# Shaping a minibinder against a nuclear transport factor 2 family protein

The target is a nuclear transport factor 2 family protein from Sphingomonadales. Its binding site is a patch of helices and adjoining loops, approached here by a 66-residue minibinder.

Target sequence: MPKQCTEVNLADWEDRIKRLEDAEAIRNLIASYGPAADRGDAKTVSEIWWKDGAYDVGGFGVSKGRVEIAALITGDTHRQLMAKGCAHILSPHEIDLEGDRATATGYSTVFRKSDSEYEAWRVSFNEWIFEKREDEWRAVLRVNRPVDGKGGLNEH

Starting binder: SELERMAEEIEEMIEDSEDIMIDLLDRMAKSKDSEEEKELRKEYDELAAINKELRIMLRFLESQMS

Predicted complex (target, then binder):
Amino acid sequence: MPKQCTEVNLADWEDRIKRLEDAEAIRNLIASYGPAADRGDAKTVSEIWWKDGAYDVGGFGVSKGRVEIAALITGDTHRQLMAKGCAHILSPHEIDLEGDRATATGYSTVFRKSDSEYEAWRVSFNEWIFEKREDEWRAVLRVNRPVDGKGGLNEH
Amino acid sequence: SELERMAEEIEEMIEDSEDIMIDLLDRMAKSKDSEEEKELRKEYDELAAINKELRIMLRFLESQMS
């Protein structure tokens, strides 16, 4: 079967690689949340966001700026989860990259140890907005809504 | 401008104070000594008050610029 010859110049190839690197950086940020939160590393968690970023956790409120986001990790609810043993598992997220801005969506589940089992303590859908500033990606918003079958994902 | 330079300096002070506040939150969470935790909380509260004043100053300076 004859193949169409595609003229790929160096600029096109470099742009395609840049877009792949951008998507990978965003995936790493999302993936880093769970392990950092589970080890109580509030500083690493807060650095996933830009300084003007926000984290809206359904049922717990909106944390604006890195100090408030870090306080989620040092707070009593999270410390109680860590004391039992927990894992924040973030699924692969669908990423829509538009220049220096991206949106990402995907599920997260907090598993908590309960005797001989692990229970799904919180199952959520996440919507993120990321921005690239000074050649670095970080979040400007994460919206986390519980999946409960009645209204979590369809609440706005 | 002089107002812009002052605002940039205050922004840096805000960032520095917030970095320290995050370190204090982390140290409080890891502390096993209730007296140490109380001292860390005191340091945090003092710095948070300073941070609040810096943010008020920044909003004022920004209101003076177009």

Every structure and binding outcome here is computed, and none is measured. Each trial modifies the running best, initially the starting binder, and is compared with it. Substitutions are always in the binder, whose positions 11 to 30 lie in its first helix, and 44 and 55 in its second.

## Trial 1: I22D and L25V

Binder I22 rests against target K43, R66, V67 and A70, while L25 meets target A70, A71 and T74. How do I22D and L25V compare with the running best?

They are predicted to underperform it badly. No reliable pose emerges. Putting a charge on a largely nonpolar patch and shortening its neighbor could each be costly.

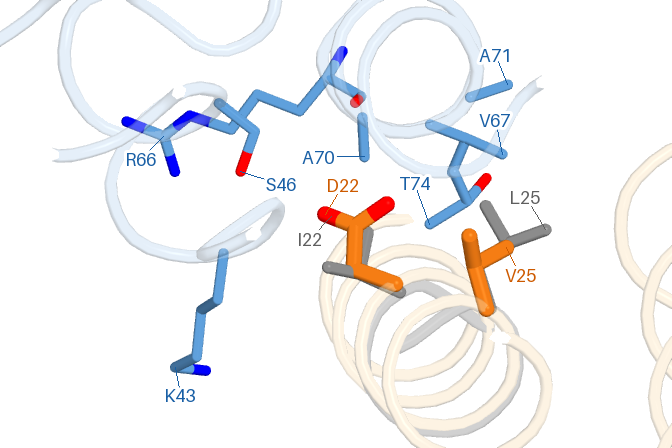
I22D and L25V laid onto the earlier pose near target K43, R66, V67, A70 and T74, with old side chains gray, new ones orange and target residues blue. Throughout, dashed lines are the polar contacts of just the one model drawn; the discussion ignores those that don't recur across predictions.

## Trial 2: E15D, E18H and L25T

Binder E15 forms a salt bridge with target K51, E18 touches V67, and L25 covers A70, A71 and T74. Would E15D, E18H and L25T make a stronger or weaker binder?

The prediction is much weaker, with no dependable placement. Threonine offers less nonpolar surface than leucine, but any of the substitutions could contribute.

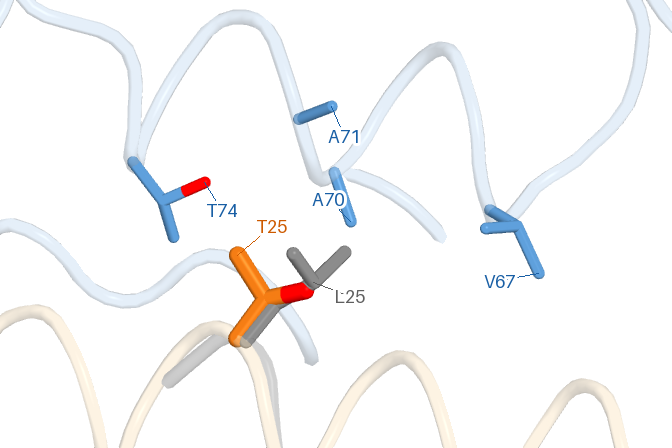
L25T laid onto the earlier pose beside target V67, A70, A71 and T74.

## Trial 3: I22Y

Binder I22 sits among target K43, R66, V67 and A70. Is I22Y likely to harm binding?

Yes, severe harm is predicted. This substitution alone leaves the binder without a convincing pose, perhaps because the aromatic ring cannot fit where isoleucine does.

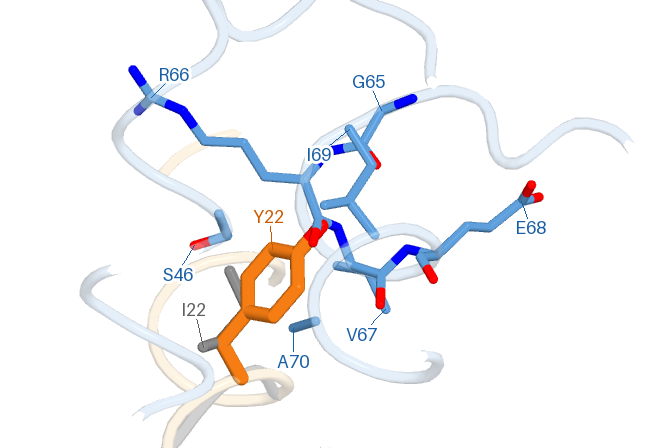
I22Y laid onto the earlier pose near target S46, R66, V67 and A70.

## Trial 4: E15D, L25Y and K30F

Binder E15 pairs with target K51, L25 lies on A70, A71 and T74, and K30 grazes G40. Are E15D, L25Y and K30F a downgrade?

Yes, a large predicted downgrade, with no settled pose. Tyrosine may be too bulky against the small target alanines, though its effect is not isolated.

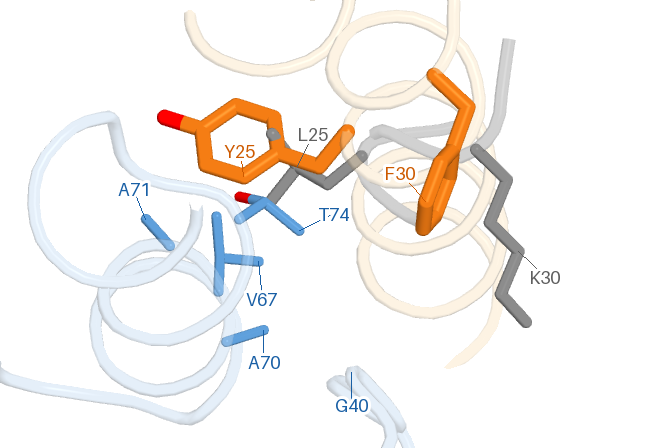
L25Y and K30F with target G40, V67, A70, A71 and T74.

## Trial 5: I22Q, A29H and Y44V

Binder I22 contacts target K43, R66, V67 and A70, A29 touches T74, and Y44 leans on V67. Could I22Q, A29H and Y44V boost binding?

No, predicted binding falls sharply, and the binder's position becomes uncertain. A polar residue at 22 and a smaller one at 44 may both uncover V67. The histidine's role is unknown.

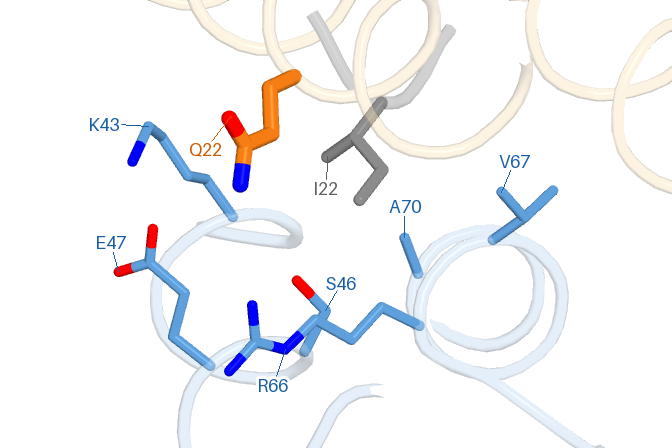
I22Q with target K43, S46, R66, V67 and A70.

## Trial 6: I22L

Binder I22 nestles against target K43, R66, V67 and A70. How does I22L, which swaps in an isomer, measure up?

It is expected to fall far short of the running best, and no credible pose is found. Leucine is similarly hydrophobic but branches one carbon farther from the backbone, so shape seems to matter here.

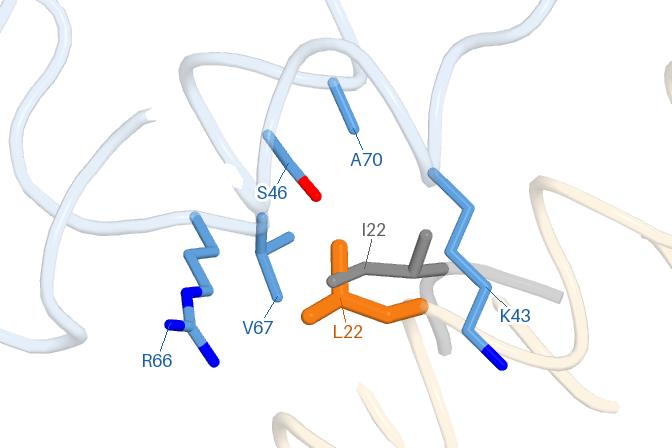
I22L with target K43, S46, R66, V67 and A70.

## Trial 7: L25Y and K30S

Binder L25 spans target A70, A71 and T74, and K30 only brushes G40. Would L25Y with K30S bind more strongly or more weakly?

Much more weakly, by prediction, and without a reliable pose. L25Y has now fared poorly with both a large and a small residue at 30, which casts suspicion on the tyrosine without proving it responsible.

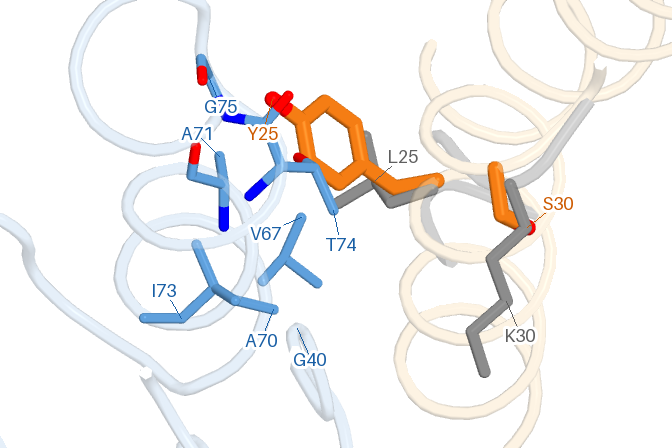
L25Y and K30S laid onto the earlier pose near target G40, A70, A71 and T74.

## Trial 8: D26S and A29K

Binder D26 lightly touches target G40, A42 and T74, and A29 rests on T74. Are D26S and A29K likely to be harmful?

Yes, the modelled harm is large, and no trustworthy pose remains. Lysine might be repelled by the nearby target R79, but the loss of the aspartate could also matter.

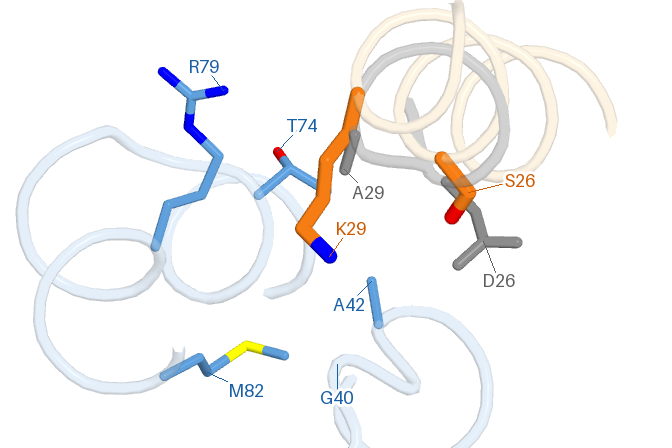
A29K and D26S with target G40, A42, T74, R79 and M82.

## Trial 9: D23N, L25M and D26S

Binder D23 has no lasting target contact, L25 meets A70, A71 and T74, and D26 skims G40, A42 and T74. Should D23N, L25M and D26S count as a downgrade?

Yes, a steep one is predicted, with no clear placement. Flexible methionine may fit less snugly than leucine, or removing two acids may reduce attraction to the site's basic residues.

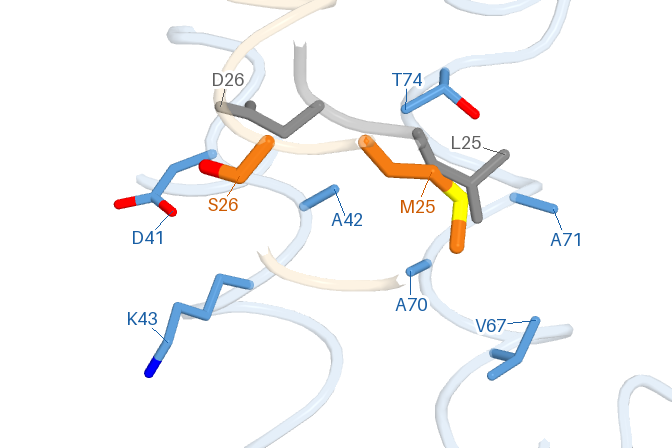
L25M and D26S with target A42, K43, A70, A71 and T74.

## Trial 10: I22N

Binder I22 fills the space by target K43, R66, V67 and A70. Could I22N improve binding?

No, computed binding drops heavily, and no firm pose appears. Asparagine is roughly similar in size, but polar. Together with the tyrosine and leucine results, this suggests a need for both isoleucine's shape and its nonpolar character.

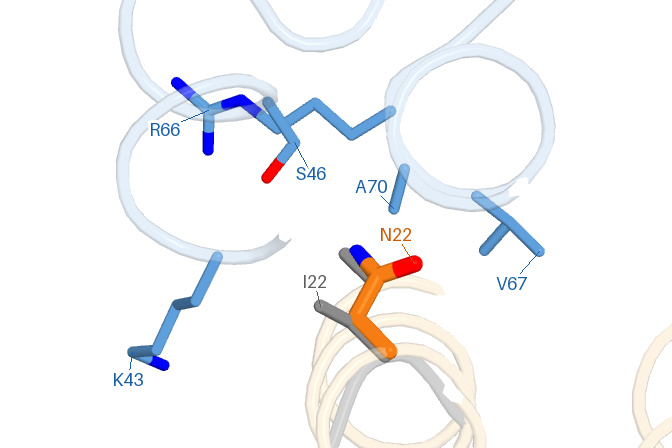
I22N laid onto the earlier pose near target K43, S46, R66, V67 and A70.

## Trial 11: E15D and A29M

Binder E15 lies against target K51 in a salt bridge, and A29 touches T74. How do E15D and A29M fare?

They are predicted to outperform the running best, and both are carried forward. D15 keeps the salt bridge, while M29 extends beyond T74 to target R79 and M82. That added packing is a plausible source of the gain, although neither substitution is tested alone. E15D's presence here also shows that it need not disrupt the pose.

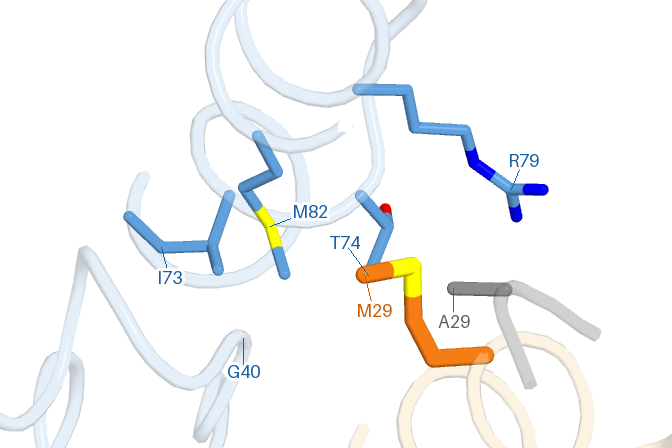
A29M with target G40, I73, T74, R79 and M82.

## Trial 12: M21Q

Binder M21 lies against target V67. Would M21Q give a stronger or weaker binder?

A weaker one is expected. Q21 still touches V67, and binder Y44 regains a contact there. An amide is probably a poorer partner for valine than methionine's nonpolar side chain, even with the contact preserved.

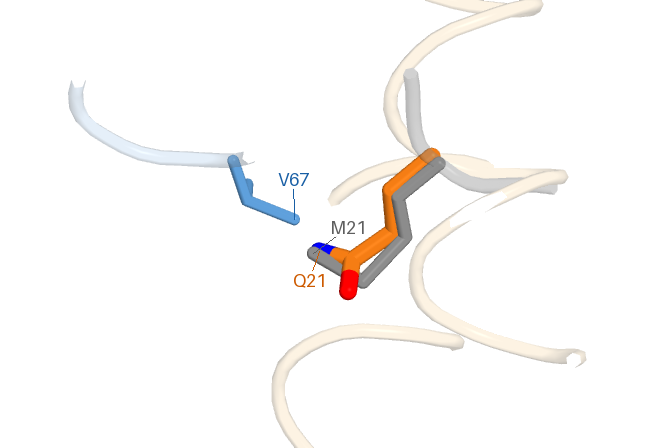
M21Q beside target V67.

## Trial 13: D15N, E18W and D26T

Binder D15 pairs with target K51, E18 touches V67, and D26 sits near the like-charged D41. Are D15N, E18W and D26T likely to hurt binding?

Yes, they are predicted to hurt it greatly, leaving no dependable pose. Asparagine cannot form the salt bridge, tryptophan may crowd V67, and beta-branched threonine suits helices poorly. Their effects cannot be separated here.

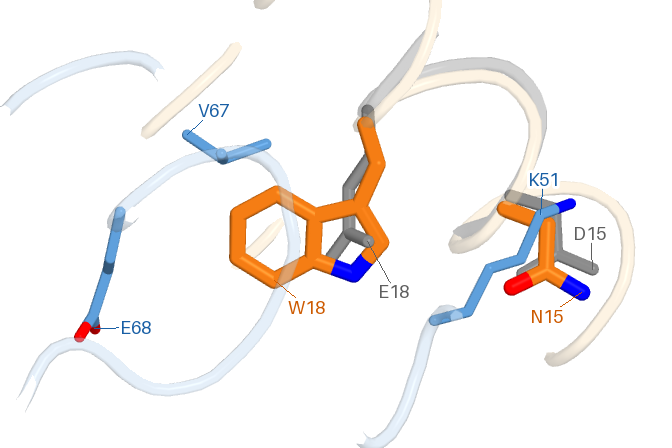
E18W and D15N laid onto the earlier pose near target K51, V67 and E68.

## Trial 14: M29Y

Binder M29 reaches target T74, R79 and M82. Is M29Y a downgrade?

Yes, a major predicted downgrade. Y29 touches the same residues, so the contacts alone do not explain it. A rigid ring may adapt to this surface less well than flexible methionine.

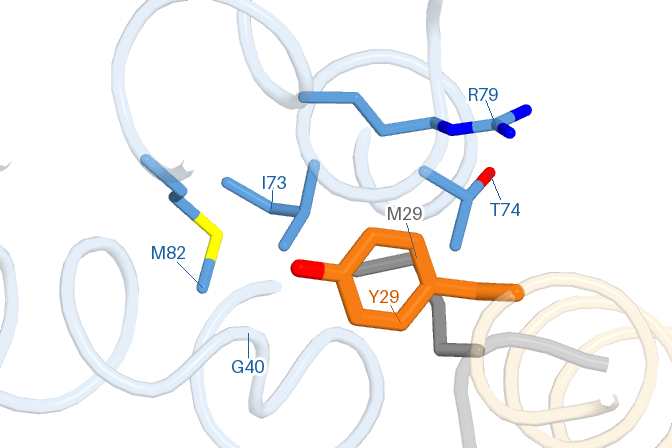
M29Y with target G40, I73, T74, R79 and M82.

## Trial 15: D26E

Binder D26 lies close to target D41, another acid. Could D26E strengthen binding?

Yes, predicted binding improves, and D26E joins the running best. E26 hydrogen bonds to the backbone of target A42 and K43 and rests against A42. The extra methylene probably brings the carboxylate within reach of that backbone. This seems to outweigh both the continued closeness to D41 and the loss of binder M29's contact with target M82.

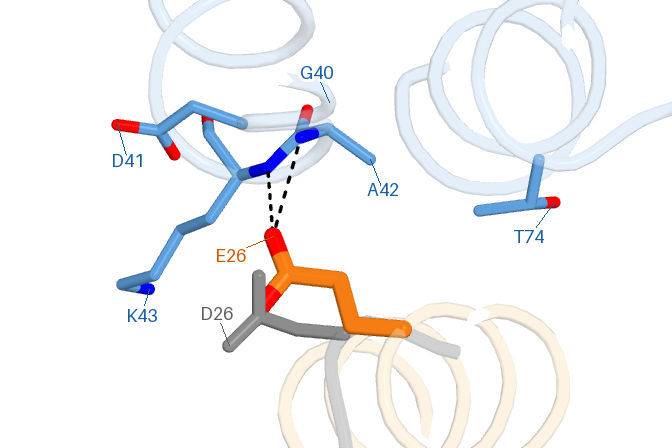
D26E with target G40, D41, A42, K43 and T74.

## Trial 16: D19E, M21R and I22Q

Binder D19 has no stable target contact, M21 touches V67, and I22 meets K43, R66, V67 and A70. How do D19E, M21R and I22Q compare with the running best?

They are predicted to do far worse. The binder adopts a different pose, where R21 forms a salt bridge with target D56, Q22 hydrogen bonds to R145, and E19 remains unengaged. Losing the nonpolar pair probably undoes the original fit, and the new polar contacts do not appear to compensate.

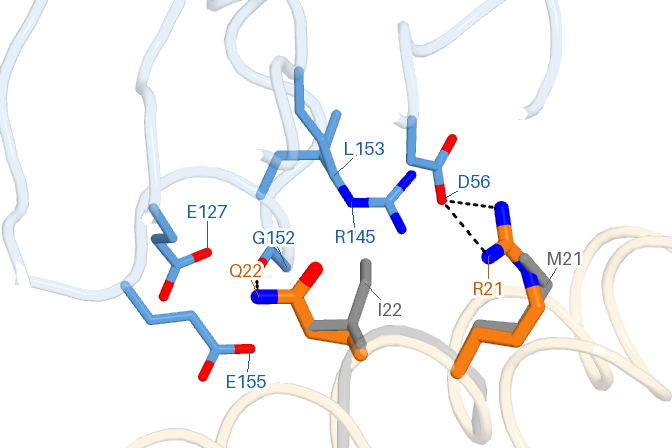
I22Q and M21R near target D56, E127 and R145, with the old binder laid onto the new pose.

## Trial 17: D15N and E18D

Binder D15 touches target K51 and forms a salt bridge with it, while E18 meets V67. Would D15N and E18D make binding stronger or weaker?

Neither, as predicted binding is comparable, and the running best stays unchanged. N15 still touches K51 without the salt bridge, and D18 still meets V67. The bridge may be dispensable, or E18D may offset its loss. D15N is therefore unlikely to explain trial 13 by itself.

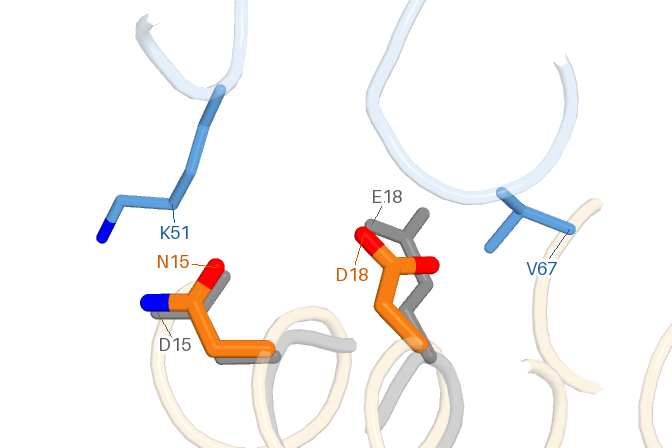
D15N and E18D with target K51 and V67.

## Trial 18: E11G, E18D and R55W

Binder E11 and R55 make no persistent target contact, and E18 touches V67. Are E11G, E18D and R55W likely to be harmful?

No, they are predicted to help, and all are kept. W55 lies against target K51 and D52, G11 grazes K51, and D18 stays on V67. Binder I14 now also touches K51, and D19 gains a salt bridge with R66, while L25 loses T74 and M29 loses a contact with G40. Tryptophan's broad ring against the lysine chain could explain the gain, but no variant isolates it.

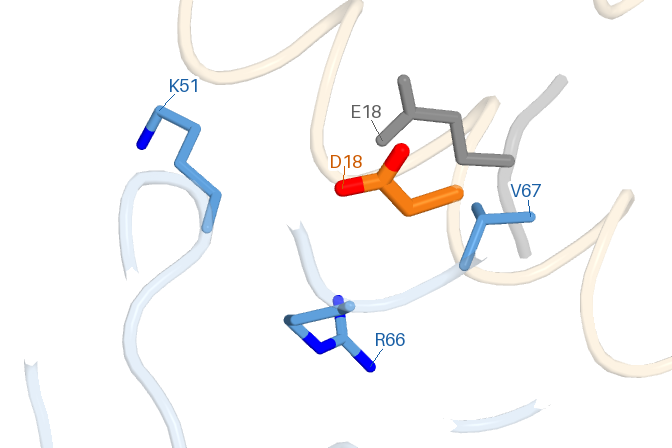
E18D with target K51, R66 and V67.

## What this target wants from a binder

The best design overall comes from trial 18 and carries E11G, E15D, E18D, D26E, A29M and R55W. It is predicted to bind far better than the start, with a confidently modelled interface.

Final binder: SELERMAEEIGEMIDDSDDIMIDLLERMMKSKDSEEEKELRKEYDELAAINKELWIMLRFLESQMS

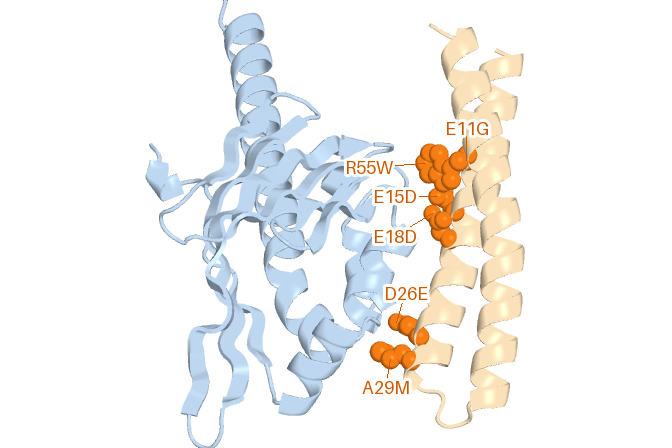
The final complex, with the target pale blue, the binder pale orange and side chains that differ from the start as orange spheres.

The predictions favor a closely fitted nonpolar center on target V67, A70 and A71. Isoleucine at binder position 22 is the clearest preference, since even leucine fares poorly. Methionine is preferred to glutamine at 21. L25 and Y44 are worth retaining, although they are only ever replaced alongside other residues.

Around that center, the predictions favor glutamate at 26 to reach the backbone of target A42 and K43, and methionine at 29 against T74 and R79. The best design also pairs binder D15 and D19 with target K51 and R66, sets D18 on V67, and brings I14 and W55 against K51. The individual value of these contacts is less certain.

They argue against polar, charged or aromatic replacements in the center, and against tyrosine at 29.